Scientist: How does a small protein grip a site that mixes greasy side chains, charged groups and a strand's backbone edge? Our target is a bacterial pyruvate:ferredoxin (flavodoxin) oxidoreductase, or possibly one domain of it.

The target sequence is MPKKDLGLLAMTYGNIYVAKVAMGANTNQTVKAFVEAEAYPGPSLIIAYSHCIAHGINMTLGHQEQKKAVACGHWPLYRFDPRLTEQGKNPLQLDSKAPTIEFEEYAYGENRYRTLKQSKPEAAAKLIKLASNDAVKRYALMEQLANLNCDK

The starting minibinder is DIEEIKEFIKELEKIQDTVGENEAKIFELGGKEFLVVFPDEEPDPKELKELKKKINVLIENNN

Colleague: It has to cover the greasy parts while giving buried polar groups partners. Here the binder's second strand pairs with a target strand, its first helix lies against target M23, V31 and F34, and its second helix runs from target L6 to P43. These structures and all the outcomes are computer predictions, not laboratory measurements.

Scientist: Let's compare each mutant with the best design so far. What does L to F at binder position 58 do?

Colleague: It is predicted to improve binding, so we keep it. Both side chains rest against target P43 from the second helix, but a flat aromatic ring may cover the proline better. The gain comes even though binder E42 loses its salt bridge to target K20.

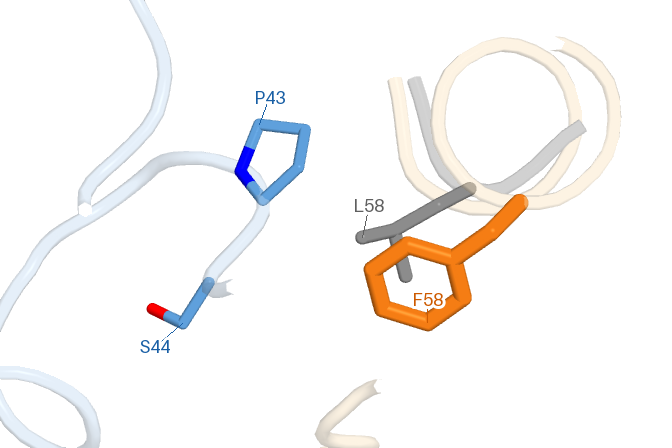
L to F at position 58 beside target P43 and S44, with the old side chain gray, the new one orange and target residues blue. Throughout, dashed lines are the polar contacts of just the one model drawn; a bond that most other predictions lack is treated as absent in the text.

Scientist: And D to P at position 40 with P to D at position 45?

Colleague: The pair is predicted to improve binding and is carried forward. Neither position touches the target steadily, before or after, so direct contacts don't explain it. Proline might stiffen the loop, and aspartate might suit the second helix, but their effects can't be separated.

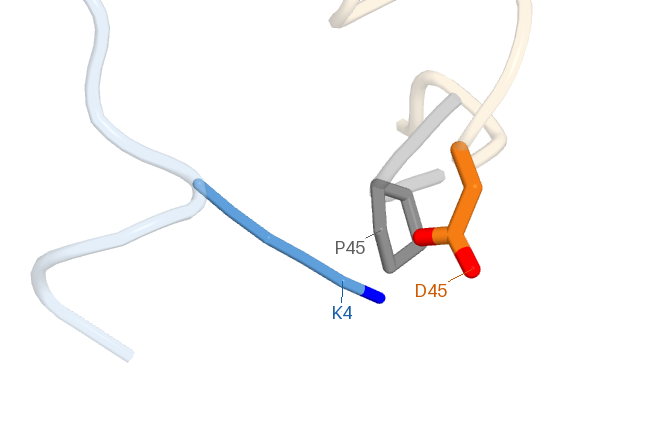
P to D at position 45, with target K4.

Scientist: What about I to Y at position 9 and D to L at position 17?

Colleague: Together they are predicted to impair binding. In the first helix, I9 nestles among target M23, T30, V31 and F34. Tyrosine hydrogen-bonds to target T27 and the M23 backbone but leaves V31 and F34, possibly a poor trade. Loop position 17 touches target M59 either way, though it could share the blame.

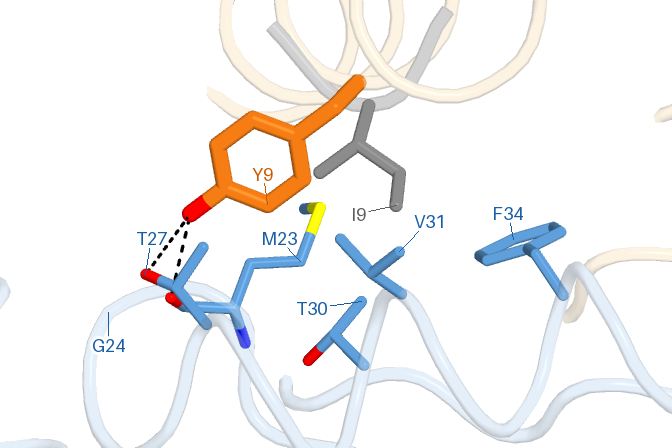
I to Y at position 9, among target M23, T27, T30, V31 and F34.

Scientist: Suppose we make D to Y at position 17 and L to V at position 35.

Colleague: That is predicted to impair binding severely. The tyrosine keeps target M59 and adds a hydrogen bond to H51. The valine preserves the strand's backbone bonds to target S44 and I46 and its contact with L45. These contacts leave the large drop unexplained.

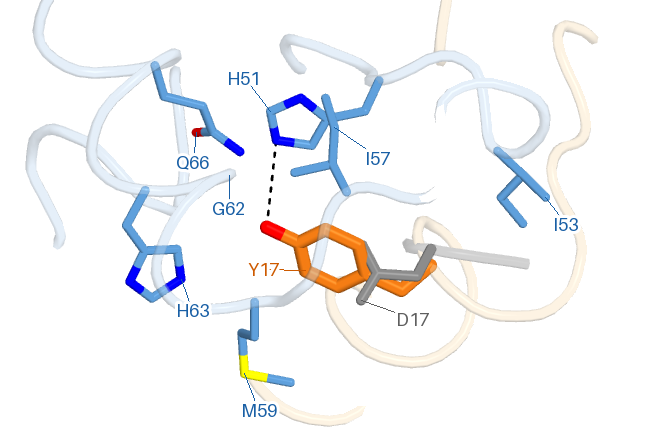
D to Y at position 17, near target H51 and M59.

Scientist: How does G to L at position 20 fare with F to V at position 58?

Colleague: This mutant is predicted to impair binding greatly. Leucine reaches target I53 where glycine only skims S50, but valine hardly reaches P43. That fits position 58 needing a broad side chain, although losing a flexible loop glycine could also hurt.

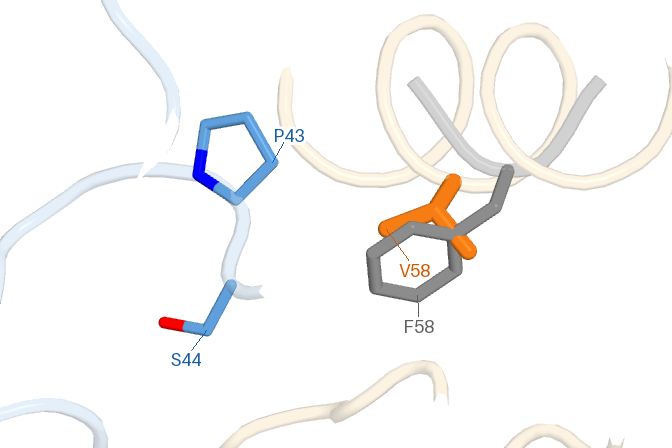
F to V at position 58, beside target P43 and S44.

Scientist: What happens with P to E at position 39?

Colleague: The substitution is predicted to impair binding. Like proline, glutamate sits against target I47 and W75 at the end of the binder's strand, and it adds backbone bonds to target A48 and S50. Placing a charge among those nonpolar side chains probably costs more than the bonds return.

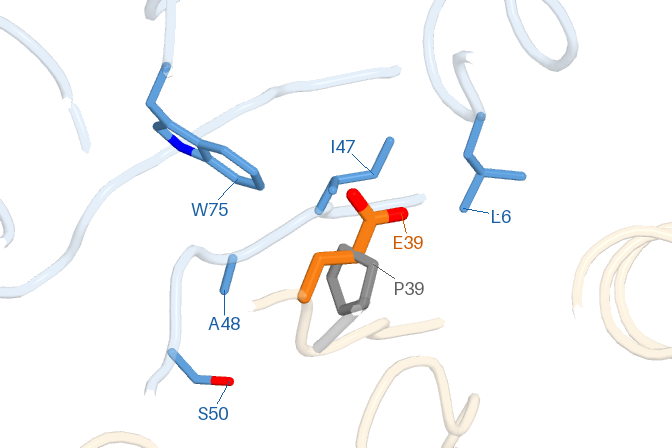
P to E at position 39, with target I47, A48, S50 and W75.

Scientist: And E to Q at position 21 alongside K to Q at position 52?

Colleague: Predicted binding is about the same, so neither is adopted. In the loop, Q21 keeps target C52 and adds a hydrogen bond to the S50 backbone. In the second helix, Q52 loosens the lysine's contact with target L9. The effects may be small or may cancel.

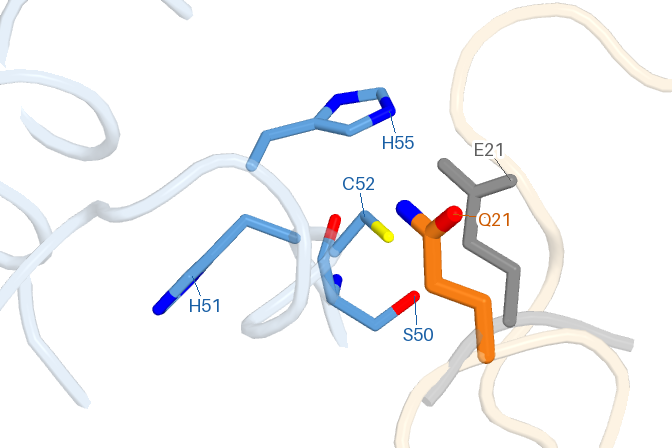
E to Q at position 21, near target S50, H51 and C52.

Scientist: What do V to F at position 36 and I to L at position 55 give?

Colleague: They are predicted to impair binding. On the strand, F36 adds target I46 to the valine's contact with target F34, yet binder F34 loses its own contact with that ring, which hints at crowding. Position 55 shifts from target L45 to A10 and Y13. Either substitution could be responsible.

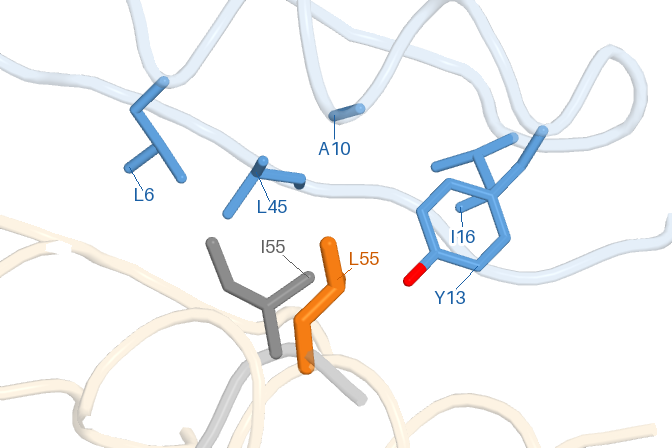
I to L at position 55, with target A10, Y13 and L45.

Scientist: Take F to M at position 8 with Q to M at position 16.

Colleague: The prediction is that they impair binding. Both lie in the first helix. M8 still meets target F34, but without an aromatic ring. M16 keeps target H51 and gains M23 and S50, but cannot make the glutamine's hydrogen bond to the Y49 backbone. Either loss might matter.

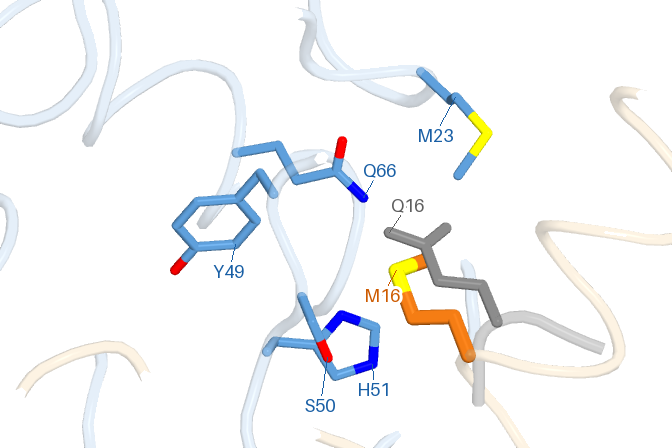
Q to M at position 16, near target M23, Y49, S50 and H51.

Scientist: What about L to F at position 35 alone?

Colleague: It is predicted to impair binding. The backbone bonds to target S44 and I46 and the contact with L45 persist, while binder F38 loses target S50. The ring may fit awkwardly, but the valine mutant also ranks lower, so bulk need not be the whole explanation.

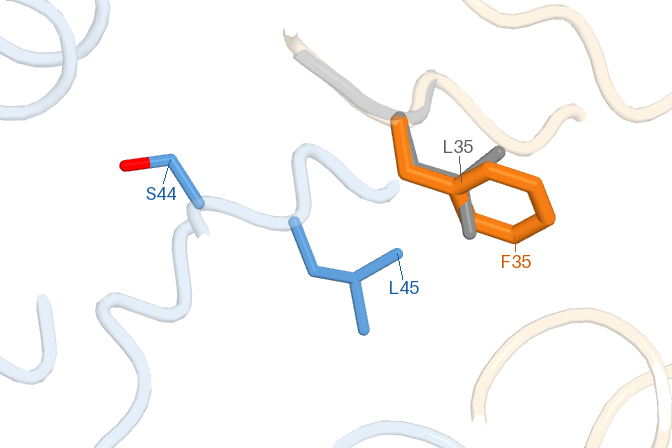
L to F at position 35, beside target S44 and L45.

Scientist: And V to I at position 36 with I to V at position 59?

Colleague: This combination is predicted to improve binding, and both are kept. I36 holds target F34 and reaches I46, as phenylalanine does, but with less bulk. In the second helix, V59 keeps target I16 and exchanges Y13 for P43. Binder P39 also gains a backbone bond to target S50. Neither substitution can be credited alone.

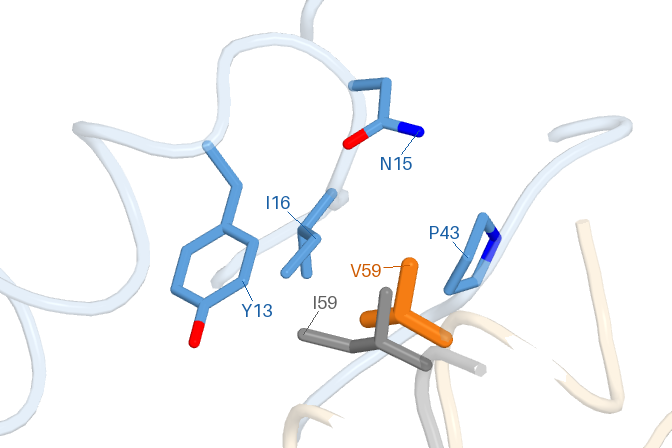
I to V at position 59, with target Y13, I16 and P43.

Scientist: How about I to A at position 5 and L to F at position 51?

Colleague: The mutant is predicted to impair binding. I5 presses against target F34 and V35 from the first helix, whereas alanine only brushes them. Position 51 meets target L6 with either side chain. Lost hydrophobic cover is a plausible cause, though the new ring may contribute.

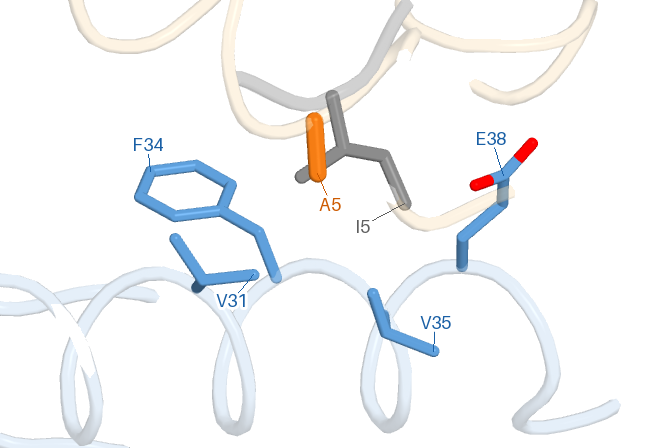
I to A at position 5, near target V31, F34 and V35.

Scientist: What does P to M at position 39 do?

Colleague: It is predicted to improve binding and joins the best design so far. Methionine keeps target I47 and W75, reaches L6, and extends the backbone pairing to A48 alongside S50. Glutamate makes that pairing too, so the difference probably lies in having a flexible, uncharged side chain in this greasy spot.

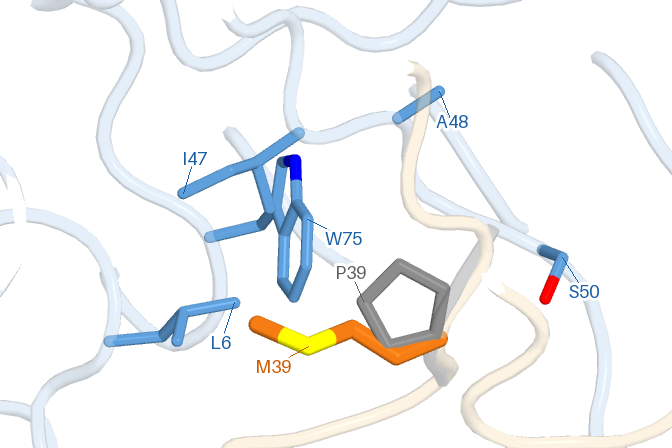
P to M at position 39, with target L6, I47, A48, S50 and W75.

Scientist: And E to Q at position 21 with V to E at position 57?

Colleague: They are predicted to leave binding essentially unchanged, and we keep neither. Q21 hydrogen-bonds to target S50 and retains C52 but loses I53. Position 57, in the second helix, has no lasting target contact with either residue.

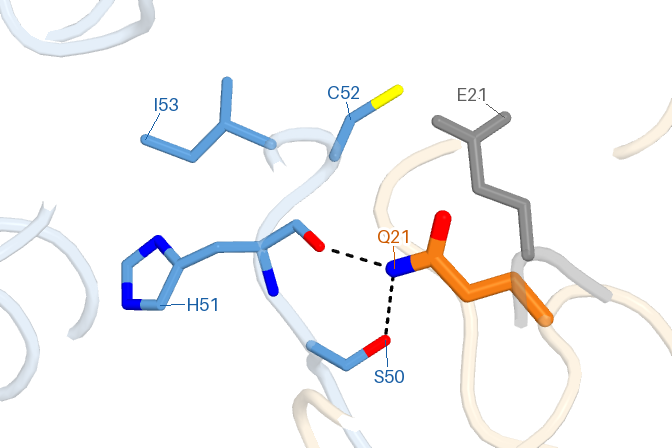
E to Q at position 21, near target S50, C52 and I53.

Scientist: What about F to R at binder position 34?

Colleague: Arginine is predicted to impair binding. From the strand, the phenylalanine touches target F34, A37, E38 and S44. Arginine keeps only E38, forming a salt bridge, and binder K32 loses its hydrogen bond to target S44. The ion pair apparently cannot replace the ring's broad coverage.

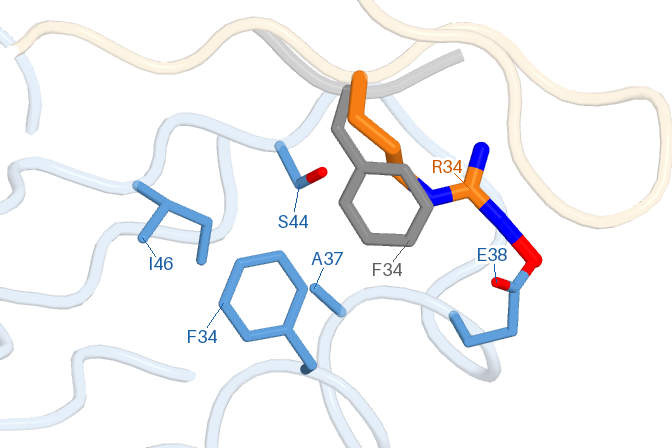
F to R at binder position 34, with target F34, A37, E38 and S44.

Scientist: Suppose E to Q at position 21 comes with E to L at position 60.

Colleague: No real change in binding is predicted, so neither is retained. Q21 hydrogen-bonds to target S50 and the H51 backbone, keeping I53 but losing C52. Position 60, in the second helix, makes no consistent target contact either way. Across its pairings, glutamine at 21 shows no net benefit.

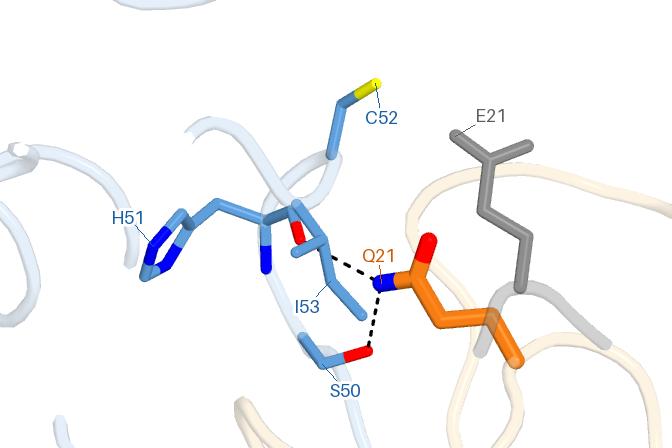
E to Q at position 21, with target S50, H51, C52 and I53.

Scientist: And I to P at position 55?

Colleague: That substitution is predicted to impair binding drastically. The isoleucine lies against target L6 and Y13, while proline holds no steady contact. Lacking a backbone NH, proline probably distorts the second helix as well.

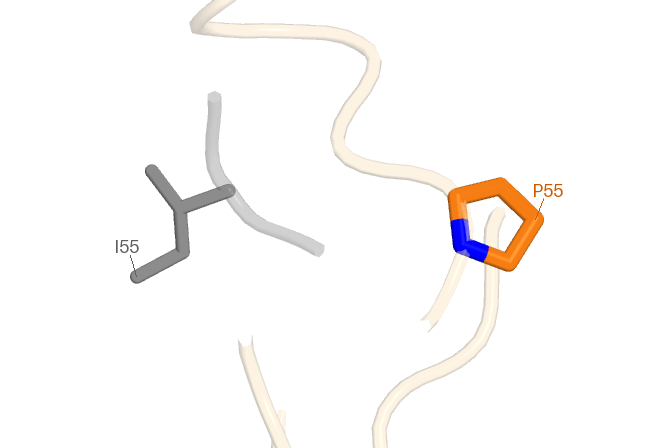
I to P at position 55, with the old binder laid onto the new pose and no target residue close enough to draw.

Scientist: Which design comes out best overall?

Colleague: The one that gains M39, along with I36, P40, D45, F58 and V59. It is predicted to improve binding greatly over the start, and its modelled interface is confident.

Its sequence is DIEEIKEFIKELEKIQDTVGENEAKIFELGGKEFLIVFMPEEPDDKELKELKKKINVFVENNN

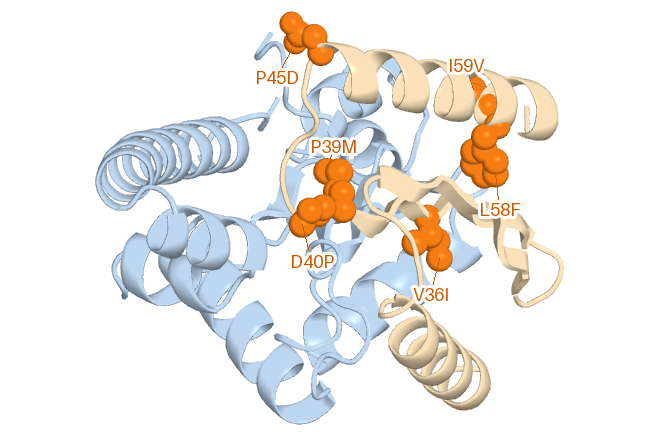
The final complex, with the target pale blue, the binder pale orange and side chains that differ from the start as orange spheres.

Scientist: So what does this target want from a binder?

Colleague: The predictions favor a strand whose backbone at 35, 37 and 39 pairs with the target from S44 to S50, flanked by hydrophobic helix faces. The strand does best with an aromatic ring at 34, leucine at 35 and methionine at 39, with K32 supplying hydrogen bonds. Phenylalanine at 58 suits target P43. The best design also has branched hydrophobic residues at 5, 9 and 36 around target F34, at 55 against L6 and Y13, and at 59 against I16 and P43, though most evidence there comes from paired substitutions.

The predictions disfavor charge at 34 or 39, phenylalanine at 35 and especially proline at 55. They also caution against giving up well-fitted hydrophobic contact for an extra hydrogen bond or salt bridge.